# Mutating a nanobody against ENPP4

The target was human ENPP4 (UniProt Q9Y6X5).

Target sequence: LPPKLLLVSFDGFRADYLKNYEFPHLQNFIKEGVLVEHVKNVFITKTFPNHYSIVTGLYEESHGIVANSMYDAVTKKHFSDSNDKDPFWWNEAVPIWVTNQLQENRSSAAAMWPGTDVPIHDTISSYFMNYNSSVSFEERLNNITMWLNNSNPPVTFATLYWEEPDASGHKYGPEDKENMSRVLKKIDDLIGDLVQRLKMLGLWENLNVIITSDHGMTQCSQDRLINLDSCIDHSYYTLIDLSPVAAILPKINRTEVYNKLKNCSPHMNVYLKEDIPNRFYYQHNDRIQPIILVADEGWTIVLNESSQKLGDHGYDNSLPSMHPFLAAHGPAFHKGYKHSTINIVDIYPMMCHILGLKPHPNNGTFGHTKCLLVDQWCI

Starting nanobody, numbered sequentially rather than by an antibody scheme: EVQLVESGGGVVQPGRSLRLSCAASGFTVSSNWMGWVRQAPGKGLEWIGDIYSGGSRFYNPSLKSLVTISRDDSTNTLYLQMNSLRAEDTAIYYCATTKDYYSLAFDIWGKGTLVTVSS

Computed backbone of the complex, before any changes:
Amino acid sequence: LPPKLLLVSFDGFRADYLKNYEFPHLQNFIKEGVLVEHVKNVFITKTFPNHYSIVTGLYEESHGIVANSMYDAVTKKHFSDSNDKDPFWWNEAVPIWVTNQLQENRSSAAAMWPGTDVPIHDTISSYFMNYNSSVSFEERLNNITMWLNNSNPPVTFATLYWEEPDASGHKYGPEDKENMSRVLKKIDDLIGDLVQRLKMLGLWENLNVIITSDHGMTQCSQDRLINLDSCIDHSYYTLIDLSPVAAILPKINRTEVYNKLKNCSPHMNVYLKEDIPNRFYYQHNDRIQPIILVADEGWTIVLNESSQKLGDHGYDNSLPSMHPFLAAHGPAFHKGYKHSTINIVDIYPMMCHILGLKPHPNNGTFGHTKCLLVDQWCI
Amino acid sequence: EVQLVESGGGVVQPGRSLRLSCAASGFTVSSNWMGWVRQAPGKGLEWIGDIYSGGSRFYNPSLKSLVTISRDDSTNTLYLQMNSLRAEDTAIYYCATTKDYYSLAFDIWGKGTLVTVSS
Repeated sequence: LPPKLLLVSFDGFRADYLKNYEFPHLQNFIKEGVLVEHVKNVFITKTFPNHYSIVTGLYEESHGIVANSMYDAVTKKHFSDSNDKDPFWWNEAVPIWVTNQLQENRSSAAAMWPGTDVPIHDTISSYFMNYNSSVSFEERLNNITMWLNNSNPPVTFATLYWEEPDASGHKYGPEDKENMSRVLKKIDDLIGDLVQRLKMLGLWENLNVIITSDHGMTQCSQDRLINLDSCIDHSYYTLIDLSPVAAILPKINRTEVYNKLKNCSPHMNVYLKEDIPNRFYYQHNDRIQPIILVADEGWTIVLNESSQKLGDHGYDNSLPSMHPFLAAHGPAFHKGYKHSTINIVDIYPMMCHILGLKPHPNNGTFGHTKCLLVDQWCI
Repeated sequence: EVQLVESGGGVVQPGRSLRLSCAASGFTVSSNWMGWVRQAPGKGLEWIGDIYSGGSRFYNPSLKSLVTISRDDSTNTLYLQMNSLRAEDTAIYYCATTKDYYSLAFDIWGKGTLVTVSS
């Protein structure tokens, strides 16, 4: 009778969407479970780093997935969302699905969660799907529920990832009420389908389900561009990542590159690596480049005068627009409890507690989430 | 009042395809969990598949390569497409739904439509 947990991410689901749009199915889920209204994610507020932070409990500098685009100067390796399968990138941490399936008589399953189709420490999720954005939510859900219901040894930890509302948030921007309402209604319908399928299969009463996200989304505009080409010639640096956090590898003296950039725009902070604010926990990894540029909210760093993004994320993690939410339901969780804020790294030790796993060293604080759990006294 | 009316049954030769319809009234097909179930002569009910309000579809594994469920909001109709029909597919075919979102069983059924697969 080992406890079971399904972790679901809807990419780019900004916390205040819950207040500003209708979610009858998600609200029913919350009413019978718990809600954390804001999750303070890790900087940078991008997809790969934050998904790995959820499942490792570590800041990016510690787990090594420091951005969606990375470069390692020693090995000359490049990482991107189309080139993310080398275990080299992922092996600086141990994600929870690896720890889980190393337990006697346990398996892990994954439907598209970042990193789950990569062998990490020579271990890949027992059941997984190779990433393919064309695979429907219904197929992902069908595979996950089949594995939860029919596997030997039993699947005790499962993940499910969906690309919305992130994709639409980039396309339309979060201020486009008409398009975002349609997109968010569809997501709520899919949450309803998830819950009903779990009930139909007899999984609902004994399965813990967490629905969360990696980051939010903020509105961009053609009026808020920072043209990097106006400030510095391409020949002076290698560009590892562009916006809203640019990662700059100098080809000439670092101080000279810094001086060319520091007055480029009043809407961008330019940091030497050692000067990155301590509150970001974003300094102590060789994959973090010697200079980073951090745009103000809603500003886009470009190499030319135009951008096609109407919404973006990756900004300072203190910004409420970058924060997702967390909702959960199941035997481990209270019913009808609302909590204001946790850190995204706190999710990992909570999940380890629910599953009876010994967590690896991490940055989360179990005390921040104990009020969500029925087996903990909240003082 | 919620009602379901199946149609499209009849006698069909083996190997052929058939599309069954289920006209719904009293609710919108896209707002409800709906399904198809059949009963062969002298046999129990056999679940074919269902569609959830969000559009997710699930099928009996033994039938999934042979059937497709779809719906059309403009005509308020649920469909069952059956391909490569065999004599063992002879059955009364029912569409079904529930008036309670939290129900674990269908409690509103059509009268059924008979499909006979024979030479």

All structures and all gains or losses in binding were computed, and none was checked by experiment.

## 1. Position 98

The first variant changed T to P at position 98, in the nanobody's CDR3. The starting design had no reliable pose, so the threonine's contacts were unknown. The mutation was predicted to strengthen binding greatly, and this variant became the reference. P98 made no lasting contact with the target; its rigid ring may have helped indirectly by shaping the loop.

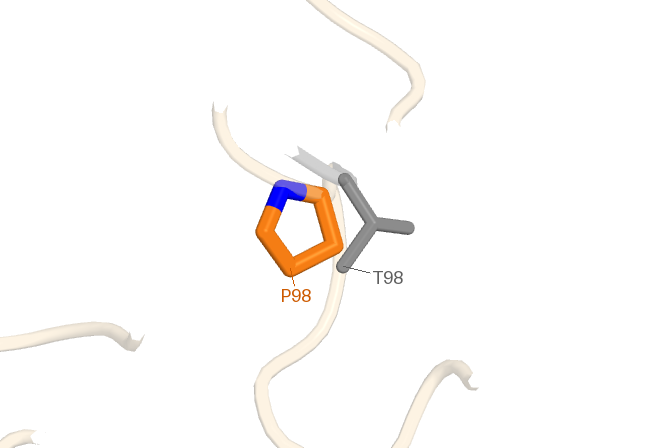
T to P at position 98, old side chain gray and new orange, with no target residue (blue in close-ups) near enough to draw. These views use one predicted model apiece and draw its polar contacts as dashes; the description keeps to bonds found in a majority of the models.

## 2. Position 104

L104 in CDR3 rested against target residues K199 and M200. With L to R at position 104, the variant came out far behind in the prediction and was dropped. No dependable pose remained. Arginine probably suited the site poorly, bringing positive charge to a lysine and a nonpolar methionine.

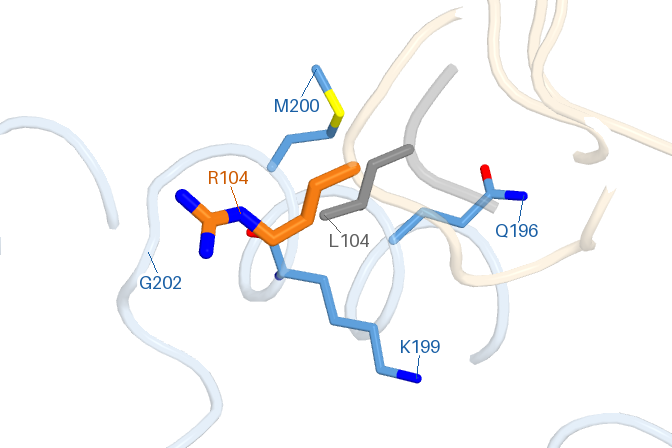
L to R at position 104, with target Q196, K199, M200 and G202.

## 3. Positions 31 and 98

S to N at position 31, in CDR1, was paired with P to G at position 98. Neither old residue consistently touched the target. The pair underperformed in silico and was not kept. The replacements also stayed clear of the target, while the backbone of binder R57 gained a hydrogen bond to target E138. These contacts did not explain the loss, though glycine may have loosened CDR3.

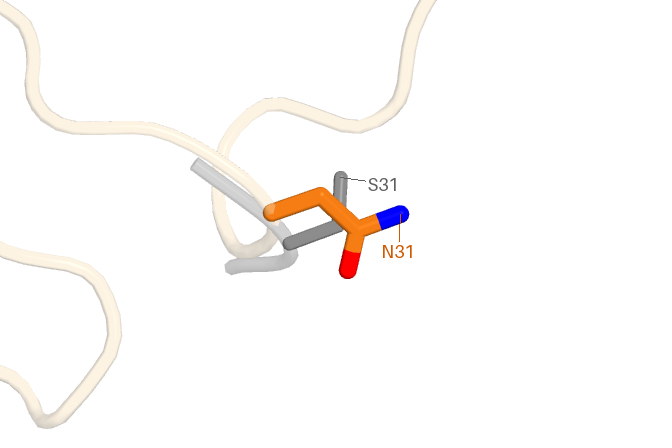
S to N at position 31, with no target residue within drawing range.

## 4. Positions 98 and 101

This variant combined P to G at position 98 with Y to L at position 101. P98 had no steady partner, but Y101 lay against target H25, G192 and Q196 and hydrogen-bonded to the G192 backbone. Binding was predicted to weaken, and the reference stood.

L101 only grazed target H25 and Q196. Binder Y102 lost its hydrogen bond to target H25 and its packing against V195. Losing the tyrosine ring and hydroxyl plausibly unsettled the loop, although glycine could have contributed.

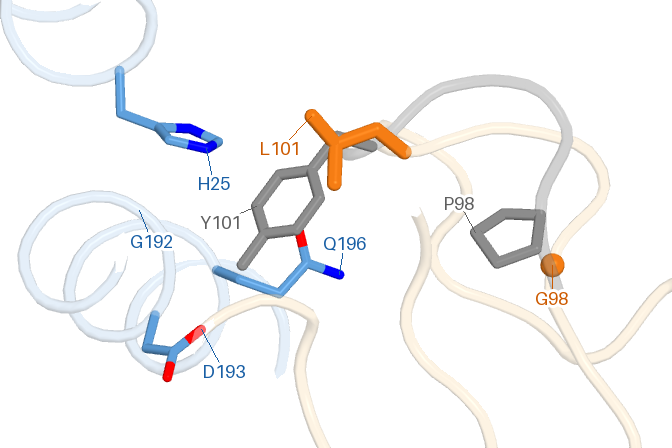
Y to L at position 101 and P to G at position 98, with target H25, G192, D193 and Q196.

## 5. Positions 98 and 104

P to G at position 98, still without target contacts, accompanied L to Y at position 104, where leucine met target K199 and M200. The mutations were predicted to destabilize the complex and were discarded. Y104 kept the same partners, but binder Y102 no longer leaned on target Q196. Either the bulkier ring or the freer backbone could have been responsible.

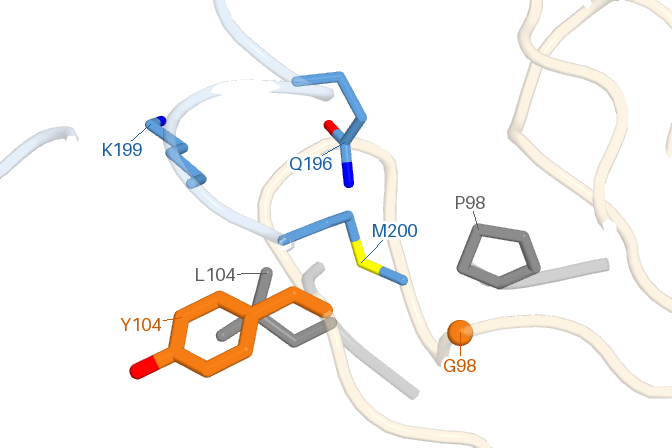
L to Y at position 104 and P to G at position 98, with target Q196, K199 and M200.

## 6. Positions 97, 102 and 104

The mutations were T to K at position 97, Y to E at position 102 and L to I at position 104. T97 had no regular contact, and L104 touched target K199 and M200. Y102 hydrogen-bonded to target H25 and nestled among H25, V195, Q196 and K199. The variant was predicted to bind more weakly and was set aside.

K97 and E102 found no stable partners, and I104 reached only target M200. Hydrogen bonds were gained and lost elsewhere. The missing aromatic packing at position 102 was a plausible cause, but it was not isolated.

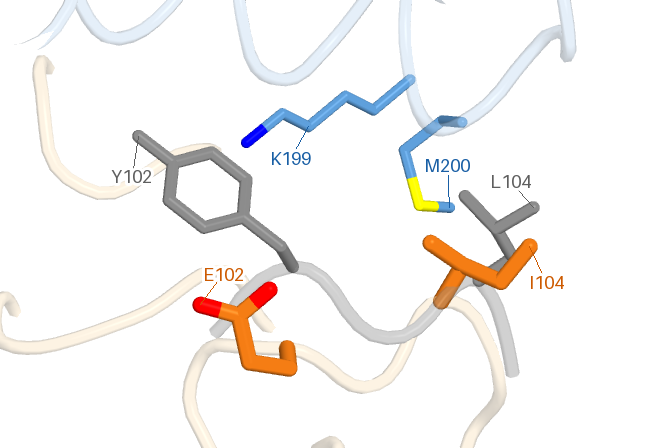
Y to E at position 102 and L to I at position 104, the old binder overlaid on the new pose, with target K199 and M200.

## 7. Positions 35, 53 and 104

Next came G to S at position 35, S to Y at position 53 and L to I at position 104. G35 had no persistent target contact, S53 in CDR2 offered only a backbone hydrogen bond to target D193, and L104 touched target K199 and M200. The variant outperformed the reference in silico and replaced it.

Y53 kept the backbone bond, spread across target H25, D189, G192 and Q196, and hydrogen-bonded to Q196. Binder Y101 gave up target G192 and Q196 and gained a hydrogen bond to H25. I104 retained leucine's partners, while S35 had none. Broader coverage of the helical surface by Y53 seemed the likeliest benefit, although the gain belonged to the whole set.

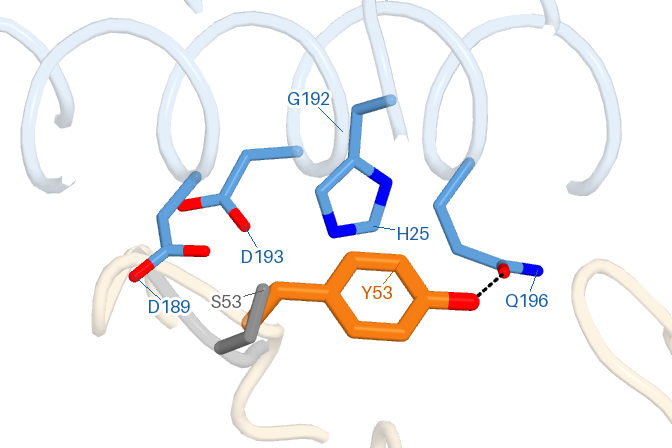
S to Y at position 53, with target H25, D189, G192, D193 and Q196.

## 8. Positions 53, 97 and 98

Y to R at position 53 was joined by T to K at position 97 and P to G at position 98. Of the old residues, only Y53 engaged the target, at H25, D189, G192, D193 and Q196. The variant fell far behind in the prediction and was rejected. It had no trustworthy pose to inspect, but lost ring packing, added charge and loop flexibility were all possible causes.

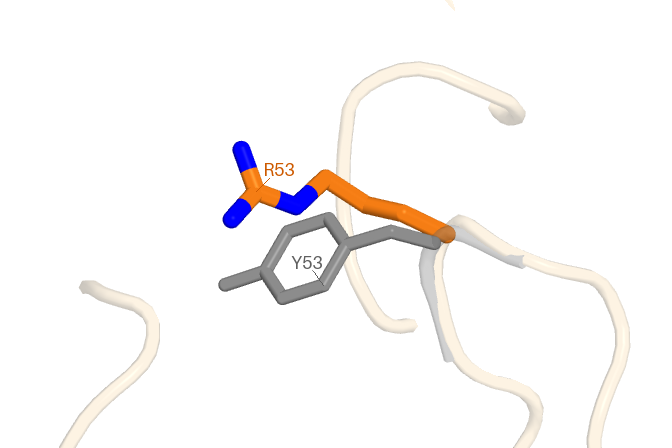
Y to R at position 53, the old binder overlaid on the new pose, with no target residue near enough to draw.

## 9. Positions 33, 97 and 102

This variant carried W to F at position 33, T to K at position 97 and Y to E at position 102. W33 in CDR1 lay against target Q196 and M200 and hydrogen-bonded to Q196. Y102 bonded to target H25 and covered G192, V195, Q196 and K199, whereas T97 had no steady partner. Binding was predicted to weaken sharply, so the reference stayed.

F33 preserved tryptophan's packing, but binder Y53 lost hold of target Q196. E102 touched only target K199 and sat near target E205, suggesting that charge repulsion compounded the loss of the tyrosine ring.

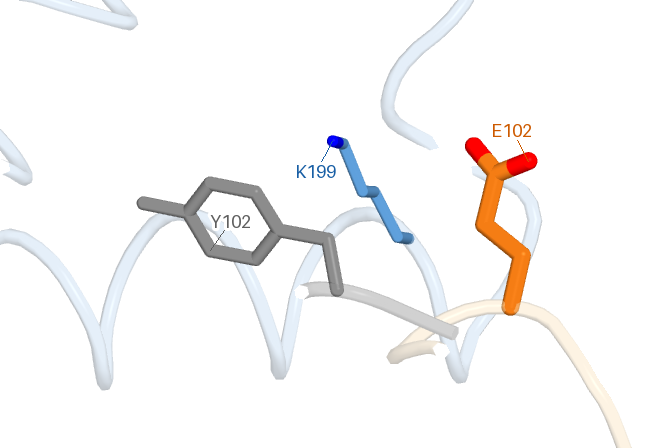
Y to E at position 102, the old binder overlaid on the new pose, with target K199.

## 10. Positions 53, 97 and 98

Y to S at position 53 removed the ring lying across target H25, D189, G192 and Q196. It came with T to K at position 97 and P to G at position 98, both outside the contacts. The variant underperformed badly in silico and was abandoned. It could not be placed with confidence. Because S53 had supported a pose earlier, the combination was probably at fault rather than serine alone.

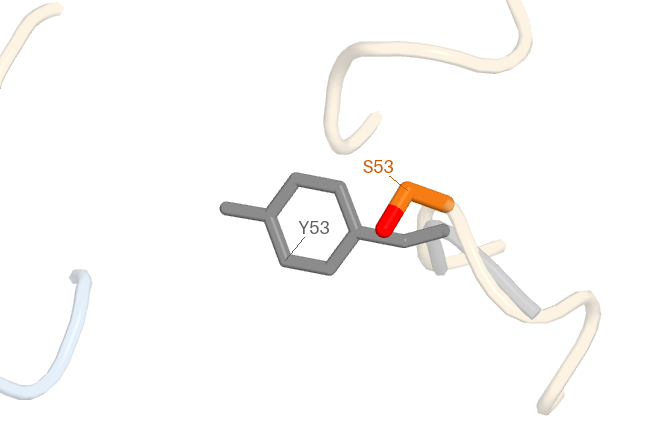
Y to S at position 53, the old binder overlaid on the new pose, with no target residue within drawing range.

## 11. Position 33

W to F at position 33 was now tried alone, replacing the indole that touched target Q196 and M200 and hydrogen-bonded to Q196. The variant was predicted to bind more tightly and became the reference.

F33 kept the packing without the hydrogen bond. Binder S31 gained hydrogen bonds to target K185 and D189, and the backbone of binder Y102 bonded to target Q196. The smaller ring may have let the loops settle more favorably. This also implicated the mutations at positions 97 and 102 in variant 9.

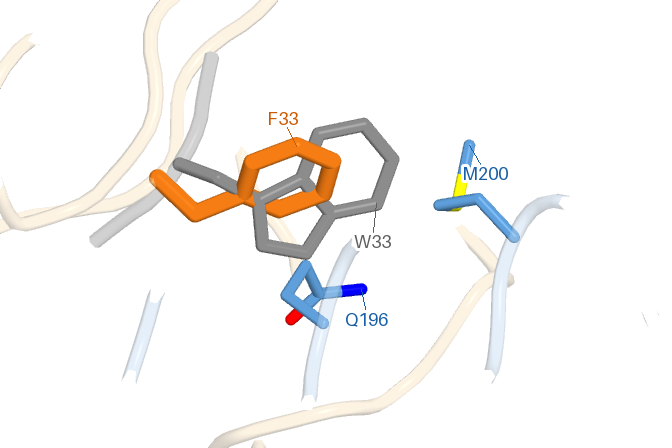
W to F at position 33, with target Q196 and M200.

## 12. Positions 53 and 102

Y to Q at position 53 was combined with Y to A at position 102. Both tyrosines touched target H25 and Q196, with Y53 extending to target D189 and G192, and Y102 to target V195 and K199. The pair was predicted to destabilize the complex severely and was not retained. No credible pose emerged, probably because too much aromatic packing disappeared at once.

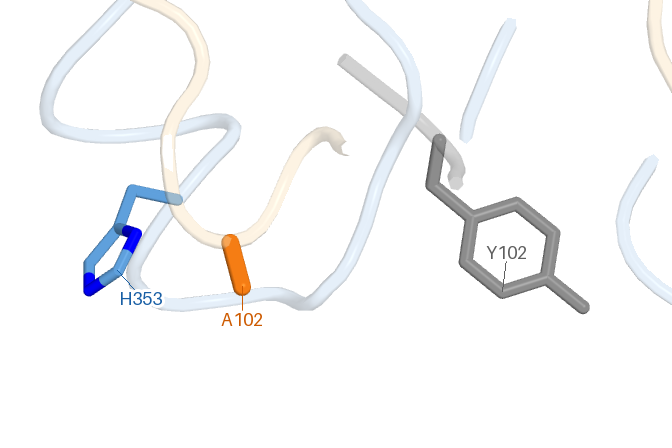
Y to A at position 102, the old binder overlaid on the new pose, with target H353.

## 13. Positions 56 and 104

The mutations were S to N at position 56 and I to W at position 104. S56 in CDR2 sat against target E138 and D193, bonding to D193 through both backbone and hydroxyl, while I104 touched target M200. The variant came out far behind in the prediction, leaving the reference unchanged. Its pose was uncertain. Asparagine may have disrupted serine's close polar fit, or tryptophan may have been too bulky.

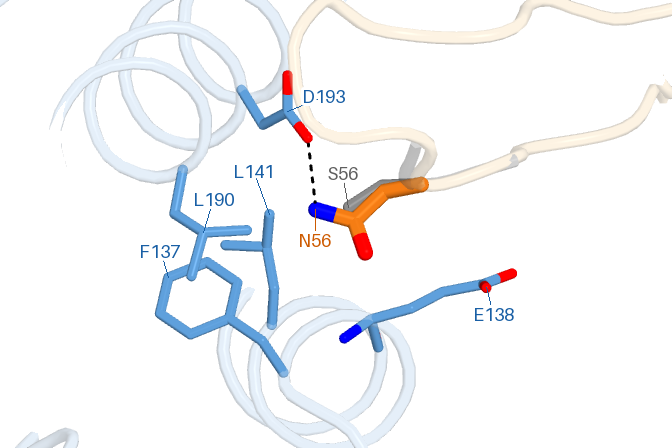
S to N at position 56, with target F137, E138, L141, L190 and D193.

## 14. Positions 97, 98 and 102

This variant combined T to K at position 97, P to G at position 98 and Y to E at position 102. Among the old residues, only Y102 contacted the target, at H25, V195, Q196 and K199. Predicted binding was essentially unchanged, and the reference was kept.

E102 hydrogen-bonded to target H25 and N28, lay against H25, V195 and K199, and made a backbone bond to K199. Binder S31 lost its hydrogen bonds, as did binder Y52 with target R197. Only G98 distinguished this sequence from variant 9, suggesting that a flexible loop let glutamate reach suitable partners.

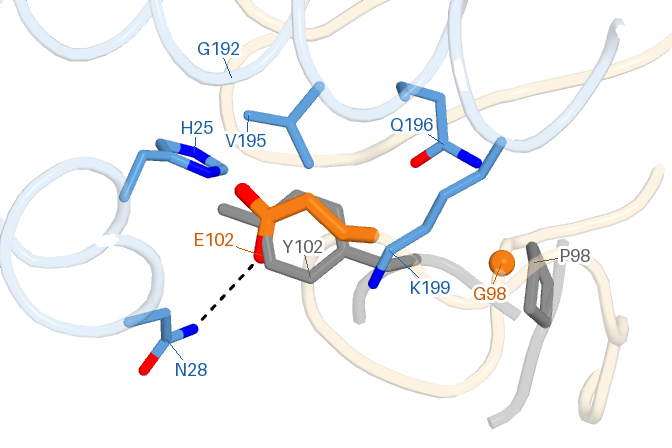
Y to E at position 102 and P to G at position 98, with target H25, N28, V195, Q196 and K199.

## What the predictions favored

Variant 11 was the best overall, carrying F33, S35, Y53, P98 and I104. It was predicted to bind far more tightly than the starting design, with moderate confidence in its interface.

Final sequence: EVQLVESGGGVVQPGRSLRLSCAASGFTVSSNFMSWVRQAPGKGLEWIGDIYYGGSRFYNPSLKSLVTISRDDSTNTLYLQMNSLRAEDTAIYYCATPKDYYSIAFDIWGKGTLVTVSS

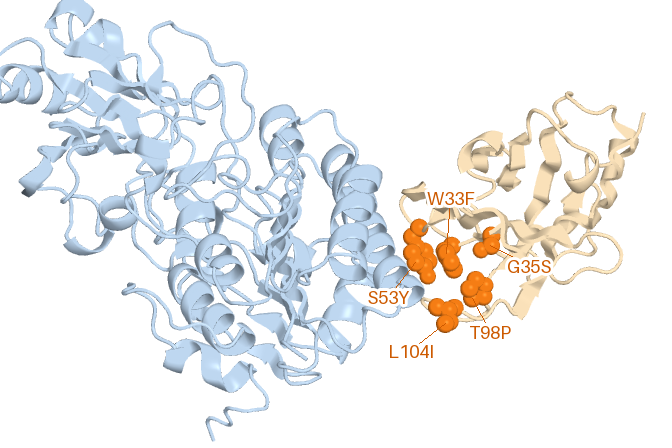
The final complex, target pale blue and binder pale orange, with side chains that differ from the start as orange spheres.

The predictions favored aromatic side chains along the target helix around D193 and Q196. In the binder, these were phenylalanine rather than tryptophan at position 33 and tyrosines at 53, 101 and 102, supported by the unmutated Y52 and F58 near target R197. Small polar residues suited the charged sites: binder S31 met target K185 and D189, and binder S56 met target D193. Binder R57 added a salt bridge to target E138. Leucine or isoleucine at position 104 suited target M200, and proline was favored at 98 as long as 102 was tyrosine.

The predictions argued against arginine at position 104. Less directly, since other mutations came along, they also disfavored large rings there, asparagine at 56 and removal of the interface tyrosines. Glutamate at 102, always tried with K97, was tolerated only alongside glycine at 98.